Biochemist: The target is large ribosomal subunit protein uL24 from Anaerococcus, possibly just one domain of it.

Target sequence: MHIKKGDKVQIISGEYKGHVGEVVKALPKEGKVIVEGANIRIKHQKPTQMGAESGRLEKECPIDASKVLLYSEELKKGVRTRVEFVDGKKVRVSTKTEEKFD

Starting minibinder sequence: DLFDIIDDYKLSEEIKELARKALEELYNIVEEYKKGSGSPEAFEETREKLYQRGNEYQDKILEEAKKEPNPEENKHSIYIIFFLAMQRLIKLMQ

Structure prediction before any mutation:
Amino acid sequence: MHIKKGDKVQIISGEYKGHVGEVVKALPKEGKVIVEGANIRIKHQKPTQMGAESGRLEKECPIDASKVLLYSEELKKGVRTRVEFVDGKKVRVSTKTEEKFD
Amino acid sequence: DLFDIIDDYKLSEEIKELARKALEELYNIVEEYKKGSGSPEAFEETREKLYQRGNEYQDKILEEAKKEPNPEENKHSIYIIFFLAMQRLIKLMQ
Repeated sequence: MHIKKGDKVQIISGEYKGHVGEVVKALPKEGKVIVEGANIRIKHQKPTQMGAESGRLEKECPIDASKVLLYSEELKKGVRTRVEFVDGKKVRVSTKTEEKFD
Repeated sequence: DLFDIIDDYKLSEEIKELARKALEELYNIVEEYKKGSGSPEAFEETREKLYQRGNEYQDKILEEAKKEPNPEENKHSIYIIFFLAMQRLIKLMQ
């Protein structure tokens, strides 16, 4: 799995198709990622006393890594990548624009 | 209501106003859709436009929010606001 924490990705299928957000966590053993702003479970907490602040319990839940692509700022869309070896390091490179993702 | 989402979050008034403006523009996209045929093609085109413009507004507001205290909390709140707003806007098209 080539998606890692901190990557900017676009969701390309399912309920949230089109959303662009940052990867909060990669779950490589499960083939899943957590993307900020997608697949959020929401609970509204009621105020417990007069004047008390209400709260929200929000949590991004994992989605299948196959549903995301690395986001290209050049093309303004998710792109497929390949692995190249640059100065002894593996680098993810856009197949269309040669854009590199560290 | 759509705009009430913003007031649930701890953000500066500057960032809240940017979010309100963004949601107004997205809401206008939905209102234009409602004036048309309502065909499956028009629905999908509008949904794609909502995400395209929504992502642009989200990025601009995230960039401004980095300049303020509590940047990680601000980032989280902004992503949630746009998530909730997008869900409600799409529902209005159905």

Structural biologist: Every structure and binding outcome we discuss is a computational prediction, not a measurement.

Biochemist: The first step is D8->A, in the binder's first helix. What does the aspartate touch?

Structural biologist: It forms a salt bridge with the target's R56. Predicted affinity stays about level, so the starting design remains the baseline. Alanine only grazes R56, which suggests the bridge is dispensable.

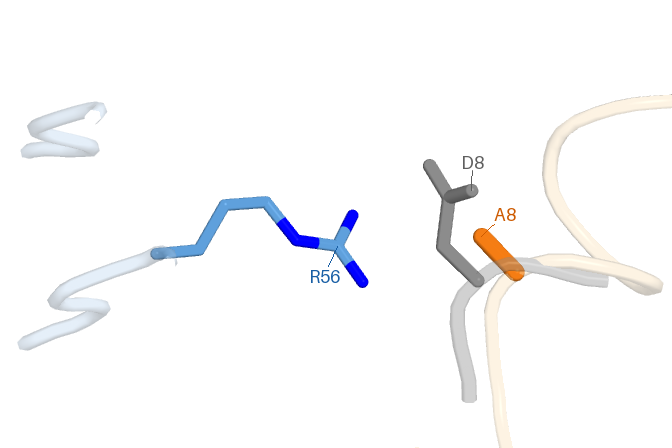
Binder change D8->A beside target R56, with the old side chain gray, the new one orange and target residues blue. In every panel, a dashed line is a polar contact in that particular model; only those that persist from model to model count as bonds in the text.

Biochemist: What about Q58->R, in helix 3?

Structural biologist: The glutamine hydrogen-bonds to the backbone of target V20. Predicted affinity rises, and this becomes the baseline. Arginine keeps that bond, while in helix 4 the binder's K75 gains contact with target E36 and its H76 hydrogen-bonds to target E60. The benefit may come from better seating of that helix.

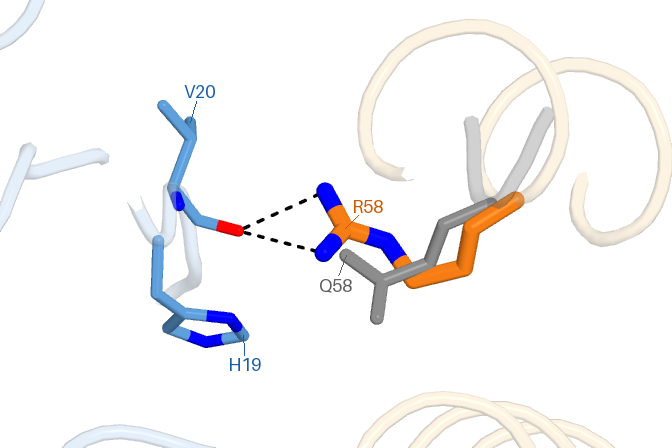
Q58->R with target H19 and V20.

Biochemist: Next is Y9->W/Y51->Q/I80->Y.

Structural biologist: The binder's loop residue Y9 hydrogen-bonds to target E58, Y51 in helix 3 lies against target G18 and H19, and I80 in helix 4 meets target I40 and E58. Predicted affinity falls sharply. The binder has no reliable placement, so I can't describe new contacts. Losing a flat ring at 51 or adding bulk at 80 could each contribute.

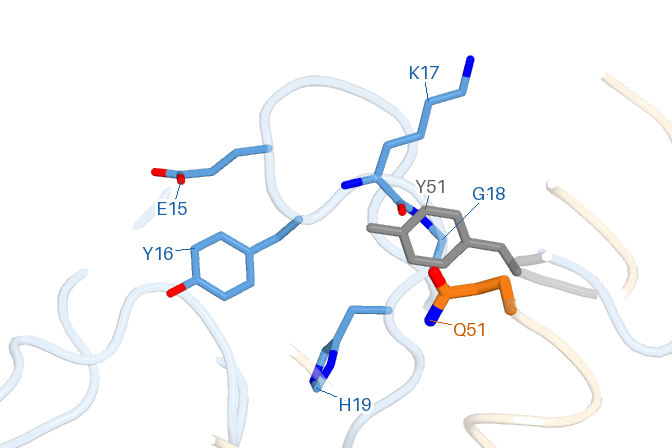
Y51->Q with target E15 through H19.

Biochemist: And R58->W/Y79->K/I80->R?

Structural biologist: Binder R58 bonds to the target's V20 backbone, Y79 covers target H19, G21, E36 and G37, and I80 touches target I40 and E58. The result is a steep fall in predicted affinity, with no dependable docking. Two new positive charges may be hard to accommodate in a close-fitting patch, but the tryptophan could also be responsible.

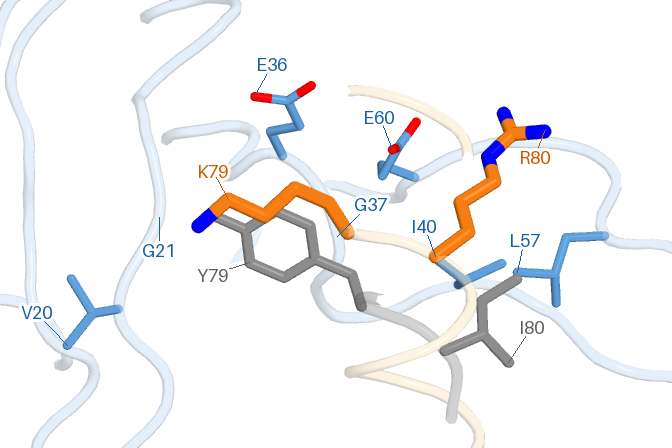
Y79->K/I80->R with target V20, G21, E36, G37, I40, L57 and E60.

Biochemist: How does K34->L/Y51->W/Q52->E fare?

Structural biologist: Of these binder residues, only Y51 has steady contacts, with target G18 and H19. Predicted affinity falls, so the baseline stands. Tryptophan spreads across target Y16 through H19 and hydrogen-bonds to the K17 backbone, and the other two still make no steady contact. However, binder H76 loses its bond to target E60. Wider local contact need not improve the whole interface, though I can't single out the tryptophan.

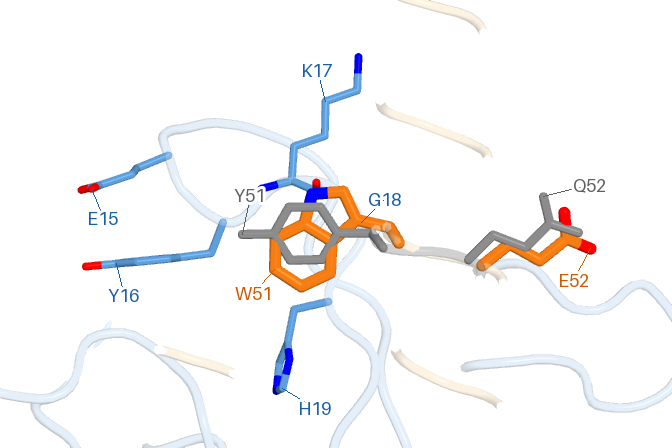
Y51->W/Q52->E with target E15 through H19.

Biochemist: Then Y9->H/R47->K/Y51->K.

Structural biologist: Binder Y9 bonds to target E58, and Y51 rests on target G18 and H19. R47, in helix 3, hydrogen-bonds to the target's K17 backbone despite their like charges. Predicted affinity falls a long way, and the binding arrangement becomes uncertain. Perhaps lysine at 51 both gives up the ring's contact and adds repulsion near K17, but the three effects are entangled.

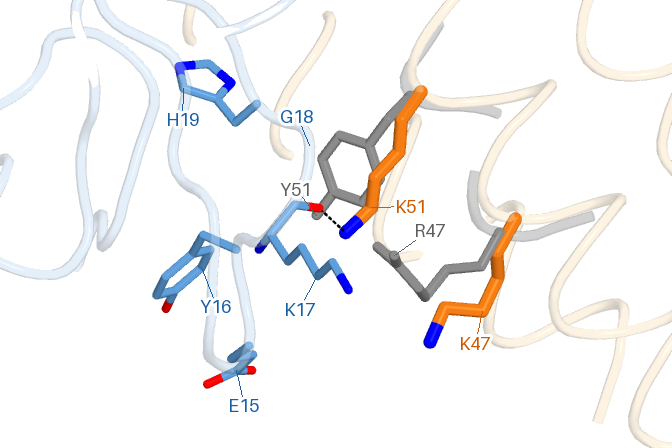
R47->K/Y51->K with target E15 through H19.

Biochemist: What does K75->R do?

Structural biologist: This binder lysine forms salt bridges with target E22 and E36 and leans against E36. Predicted affinity hardly moves, and the change isn't kept. Arginine preserves those interactions, so either positive side chain seems to suit the acidic pair. Nearby, binder H76 switches its bond from target E60 to the E58 backbone, while binder Y79 and F83 lose touch with target G21 and G37, respectively.

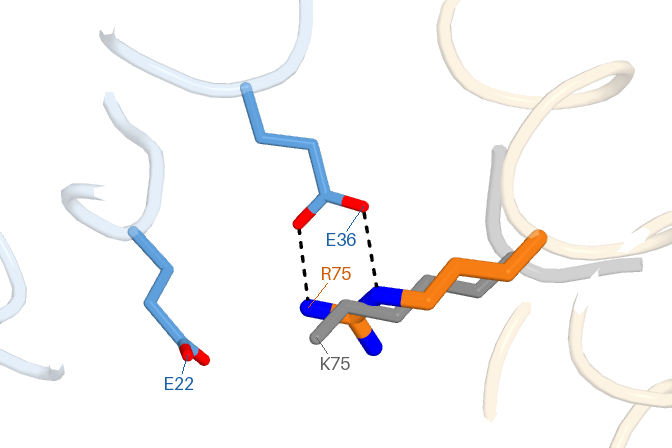
K75->R with target E22 and E36.

Biochemist: Further along helix 4, there's L84->R.

Structural biologist: The leucine sits against target I42. There's no real shift in predicted affinity, so leucine stays. Arginine merely brushes target E58, suggesting the hydrophobic contact with I42 contributes little.

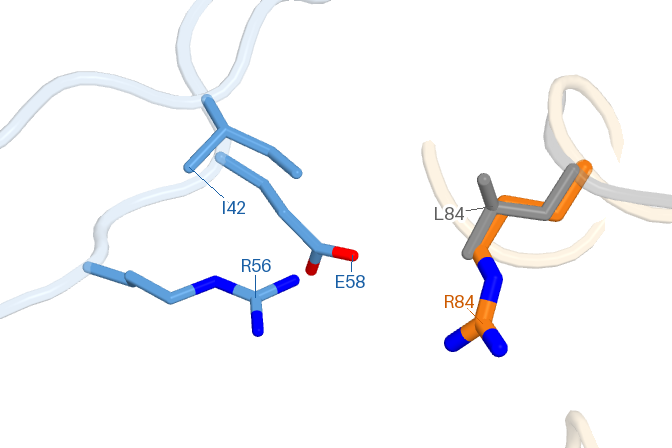
L84->R with target I42, R56 and E58.

Biochemist: And K91->R, near the end of that helix?

Structural biologist: The lysine has no steady contact with the target. Predicted affinity is essentially unchanged, and the baseline holds. Arginine finds no partner either, as one might expect for a conservative swap away from the interface.

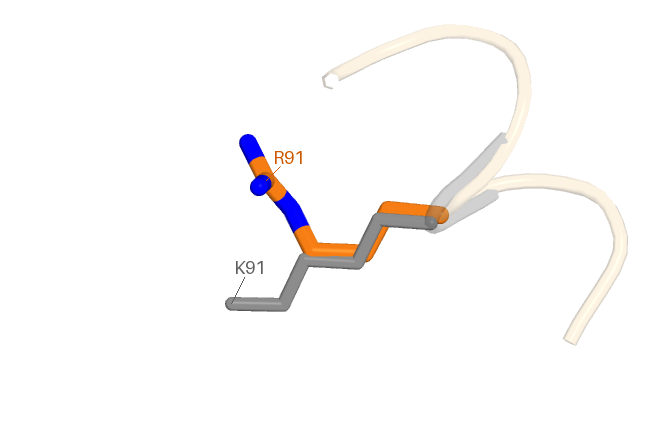
K91->R, with no target residue near enough to draw.

Biochemist: Now E64->V/K75->R/I80->V.

Structural biologist: Binder E64, in helix 3, has no lasting target contact. K75 pairs with target E22 and E36, and I80 touches target I40 and E58. Predicted affinity rises, and all three changes enter the baseline. V64 stays out of contact, R75 keeps the bridges, and V80 touches only E58. The binder's E44 gains a salt bridge with target K17, its F83 reaches target N39, and its H76 settles against target E58. The contacts that K75->R cost earlier are lost here too.

Biochemist: Which change deserves the credit?

Structural biologist: K75->R alone was neutral, so the valines or the combination probably matter. A smaller residue at 80 might let the helix sit better, but neither valine is isolated.

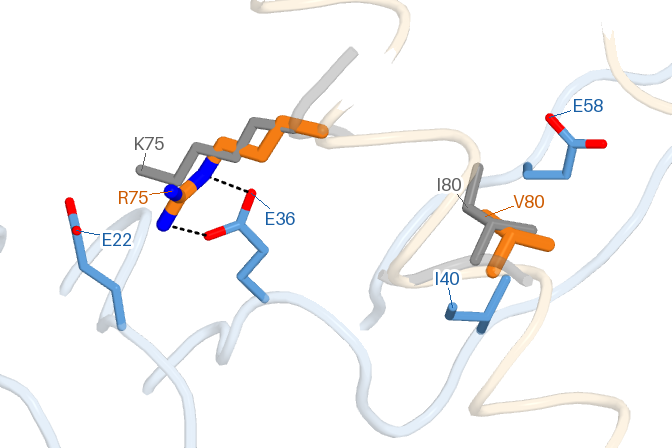
K75->R/I80->V with target E22, E36, I40 and E58.

Biochemist: What happens with D8->E?

Structural biologist: The binder's aspartate still pairs with target R56. Predicted affinity holds steady, and aspartate is retained. Glutamate makes the same bridge. Given the alanine result, this position seems undemanding.

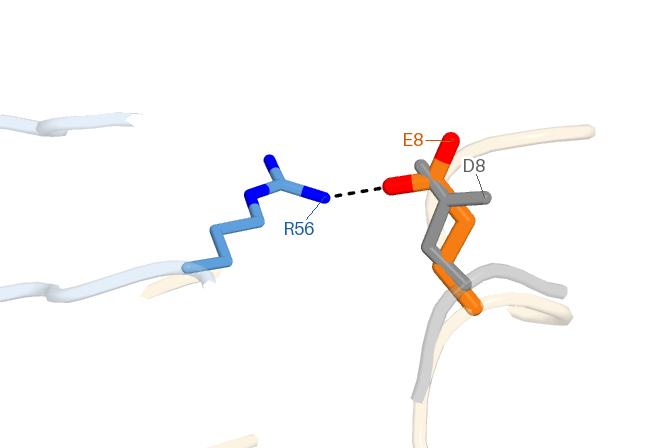
D8->E with target R56.

Biochemist: Take G38->R/Y51->F/Y79->Q.

Structural biologist: The binder's loop residue G38 has no steady target contact. Y51 now lies against target Y16, G18 and H19, and Y79 against target H19, E36 and G37. Predicted affinity comes out about the same, leaving the baseline in place. R38 finds no partner, and F51 keeps the tyrosine's contacts, suggesting the hydroxyl is optional. Q79 leaves H19 but hydrogen-bonds to E36. That may offset the loss of salt bridges from binder D59 to target K8 and binder R75 to target E22.

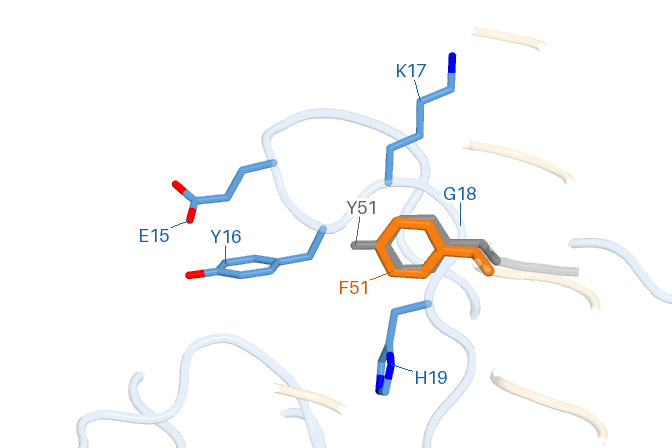
Y51->F with target E15 through H19.

Biochemist: And G38->R/Y51->F/L84->R?

Structural biologist: Binder G38 and Y51 start as before, and L84 touches target I42. Predicted affinity neither rises nor falls appreciably, so nothing is adopted. R38 again makes no steady contact, and F51 preserves the ring's contacts. R84 bridges to target E58 but approaches the positive target R56, and binder H76 loses contact with E58. Those effects may cancel.

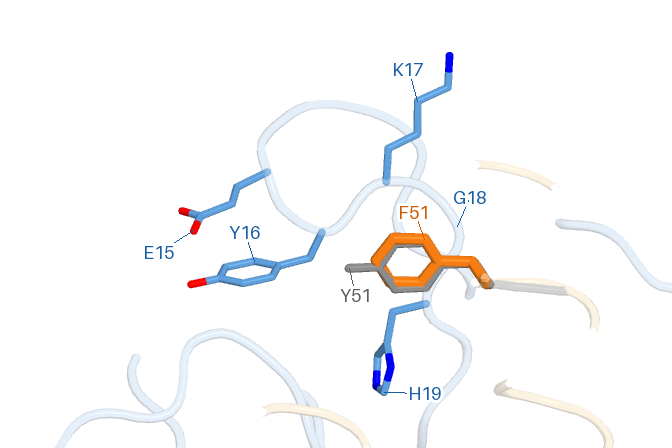
Y51->F beside target E15, Y16, K17, G18 and H19.

Biochemist: What about R47->I/R75->Q/F83->D?

Structural biologist: Binder R47 lies along target K17 and bonds to its backbone, R75 bridges to target E22 and E36, and F83 nestles against target Y16, A38, N39 and I40. There's a large fall in predicted affinity, and no trustworthy complex emerges. Isoleucine can't make the side-chain hydrogen bond, glutamine lacks the charge, and aspartate would bring charge into a largely nonpolar site. Any of these could hurt.

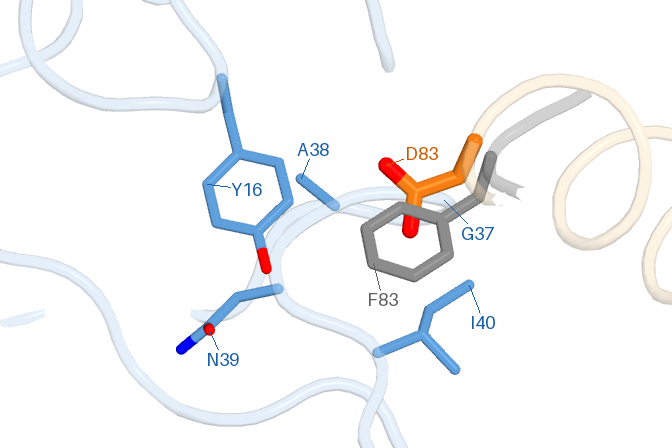
F83->D with target Y16, G37, A38, N39 and I40.

Biochemist: And F83->V by itself?

Structural biologist: That replaces the same ring against target Y16, A38, N39 and I40. Predicted affinity falls heavily, so phenylalanine stays. Valine reaches only target G37. The bridge from binder D8 to target R56 also disappears, as does the contact between binder V80 and target E58. I infer that being hydrophobic isn't enough here, and that the side chain must be large enough to fill the site.

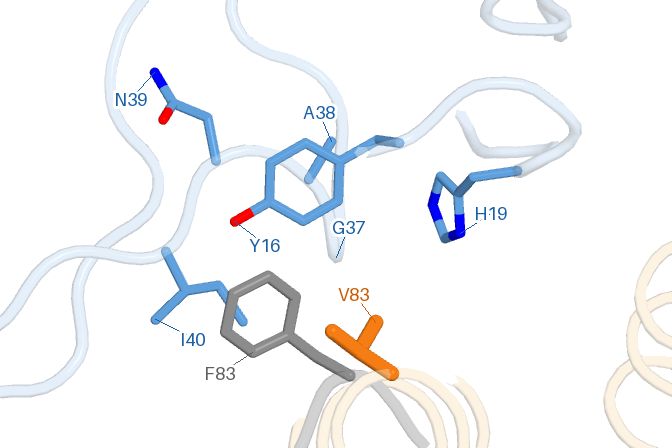
F83->V with target Y16, H19, G37, A38, N39 and I40.

Biochemist: Next comes Y51->L/N55->Q/Y79->R.

Structural biologist: Binder Y51 covers target Y16, G18 and H19, and Y79 covers target H19, E36 and G37. N55, in helix 3, touches target V20 and hydrogen-bonds to the G18 and V20 backbone. Predicted affinity falls far below the baseline, with the binder's position unresolved. Backbone bonds need precise reach, so the longer glutamine may fit poorly, though both tyrosine rings are lost as well.

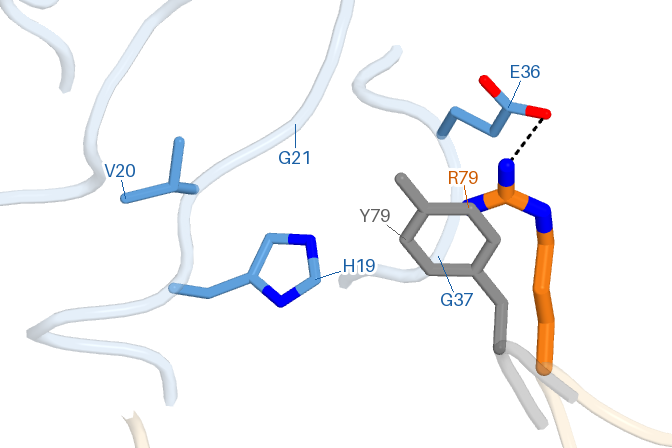
Y79->R with target H19, V20, G21, E36 and G37.

Biochemist: How about Y79->Q alone?

Structural biologist: The tyrosine rests on target H19, E36 and G37. Predicted affinity is comparable, and the baseline keeps tyrosine. Glutamine stays against E36 and G37 and hydrogen-bonds to E36. Binder Y51 gains contact with target K17, while binder R75 loses its bridge to target E22. Apparently a neutral polar side chain can stand in for this ring.

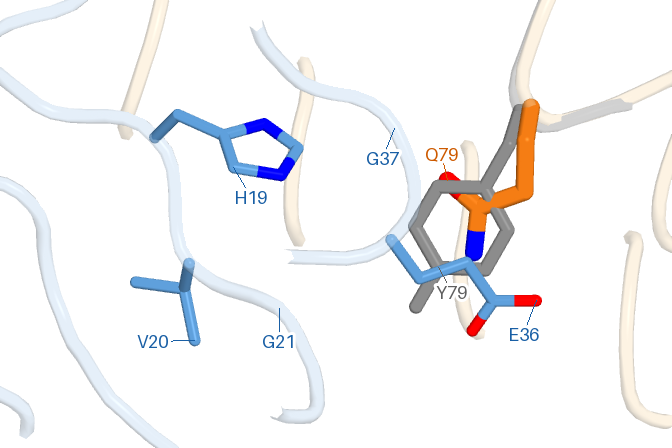
Y79->Q with target H19, V20, G21, E36 and G37.

Biochemist: And Y33->F, in helix 2?

Structural biologist: That binder tyrosine has no steady target contact. Predicted affinity remains much as it was, and the change is dropped. Phenylalanine makes no contact either, so the hydroxyl appears unimportant for binding.

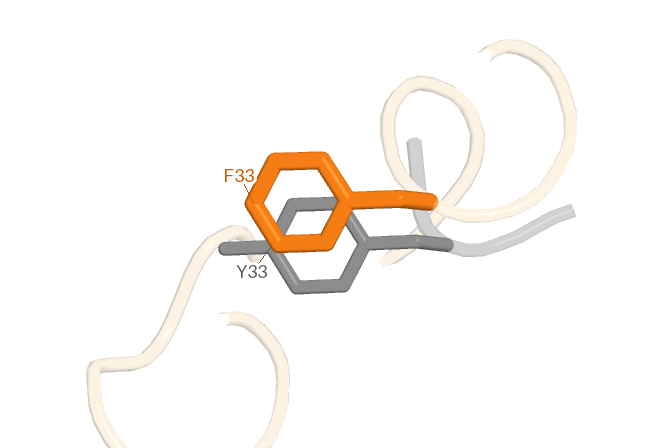
Y33->F, with no target residue close enough to show.

Biochemist: Which design comes out best overall?

Structural biologist: The one carrying Q58->R/E64->V/K75->R/I80->V. Its predicted affinity exceeds that of the start, and its interface is modelled with confidence.

Final sequence: DLFDIIDDYKLSEEIKELARKALEELYNIVEEYKKGSGSPEAFEETREKLYQRGNEYRDKILEVAKKEPNPEENRHSIYVIFFLAMQRLIKLMQ

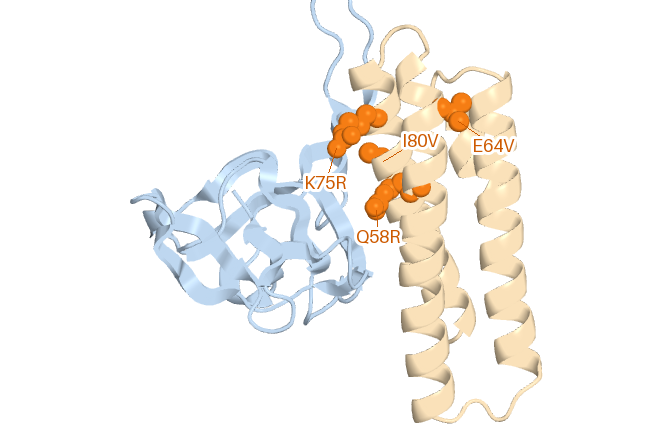
The whole final complex, with the target pale blue, the binder pale orange and side chains that differ from the start as orange spheres.

Biochemist: So what does this target want from a binder?

Structural biologist: The predictions favor helices 3 and 4 lying across the target's Y16 to E22 and E36 to I40 stretches. The clearest requirement is at binder position 83, where phenylalanine's large ring fills the site by target Y16 and I40. At 51, they favor tyrosine or phenylalanine over target G18 and H19, and at 58, arginine over glutamine. Binder R47 and N55 hydrogen-bond to the target backbone and seem worth keeping, though neither is changed alone.

Position 75 suits lysine or arginine facing target E22 and E36, and 79 accepts tyrosine or glutamine. Valines at 64 and 80 belong to the best combination, without individual proof. Positions 8 and 84 are tolerant, and conservative swaps at 33 and 91 make little difference.

Above all, the predictions argue against shrinking F83. Less certainly, since these appear only in combinations, they disfavor tryptophan or nonaromatic residues at 51, positive charge at 79, and bulky residues at 80.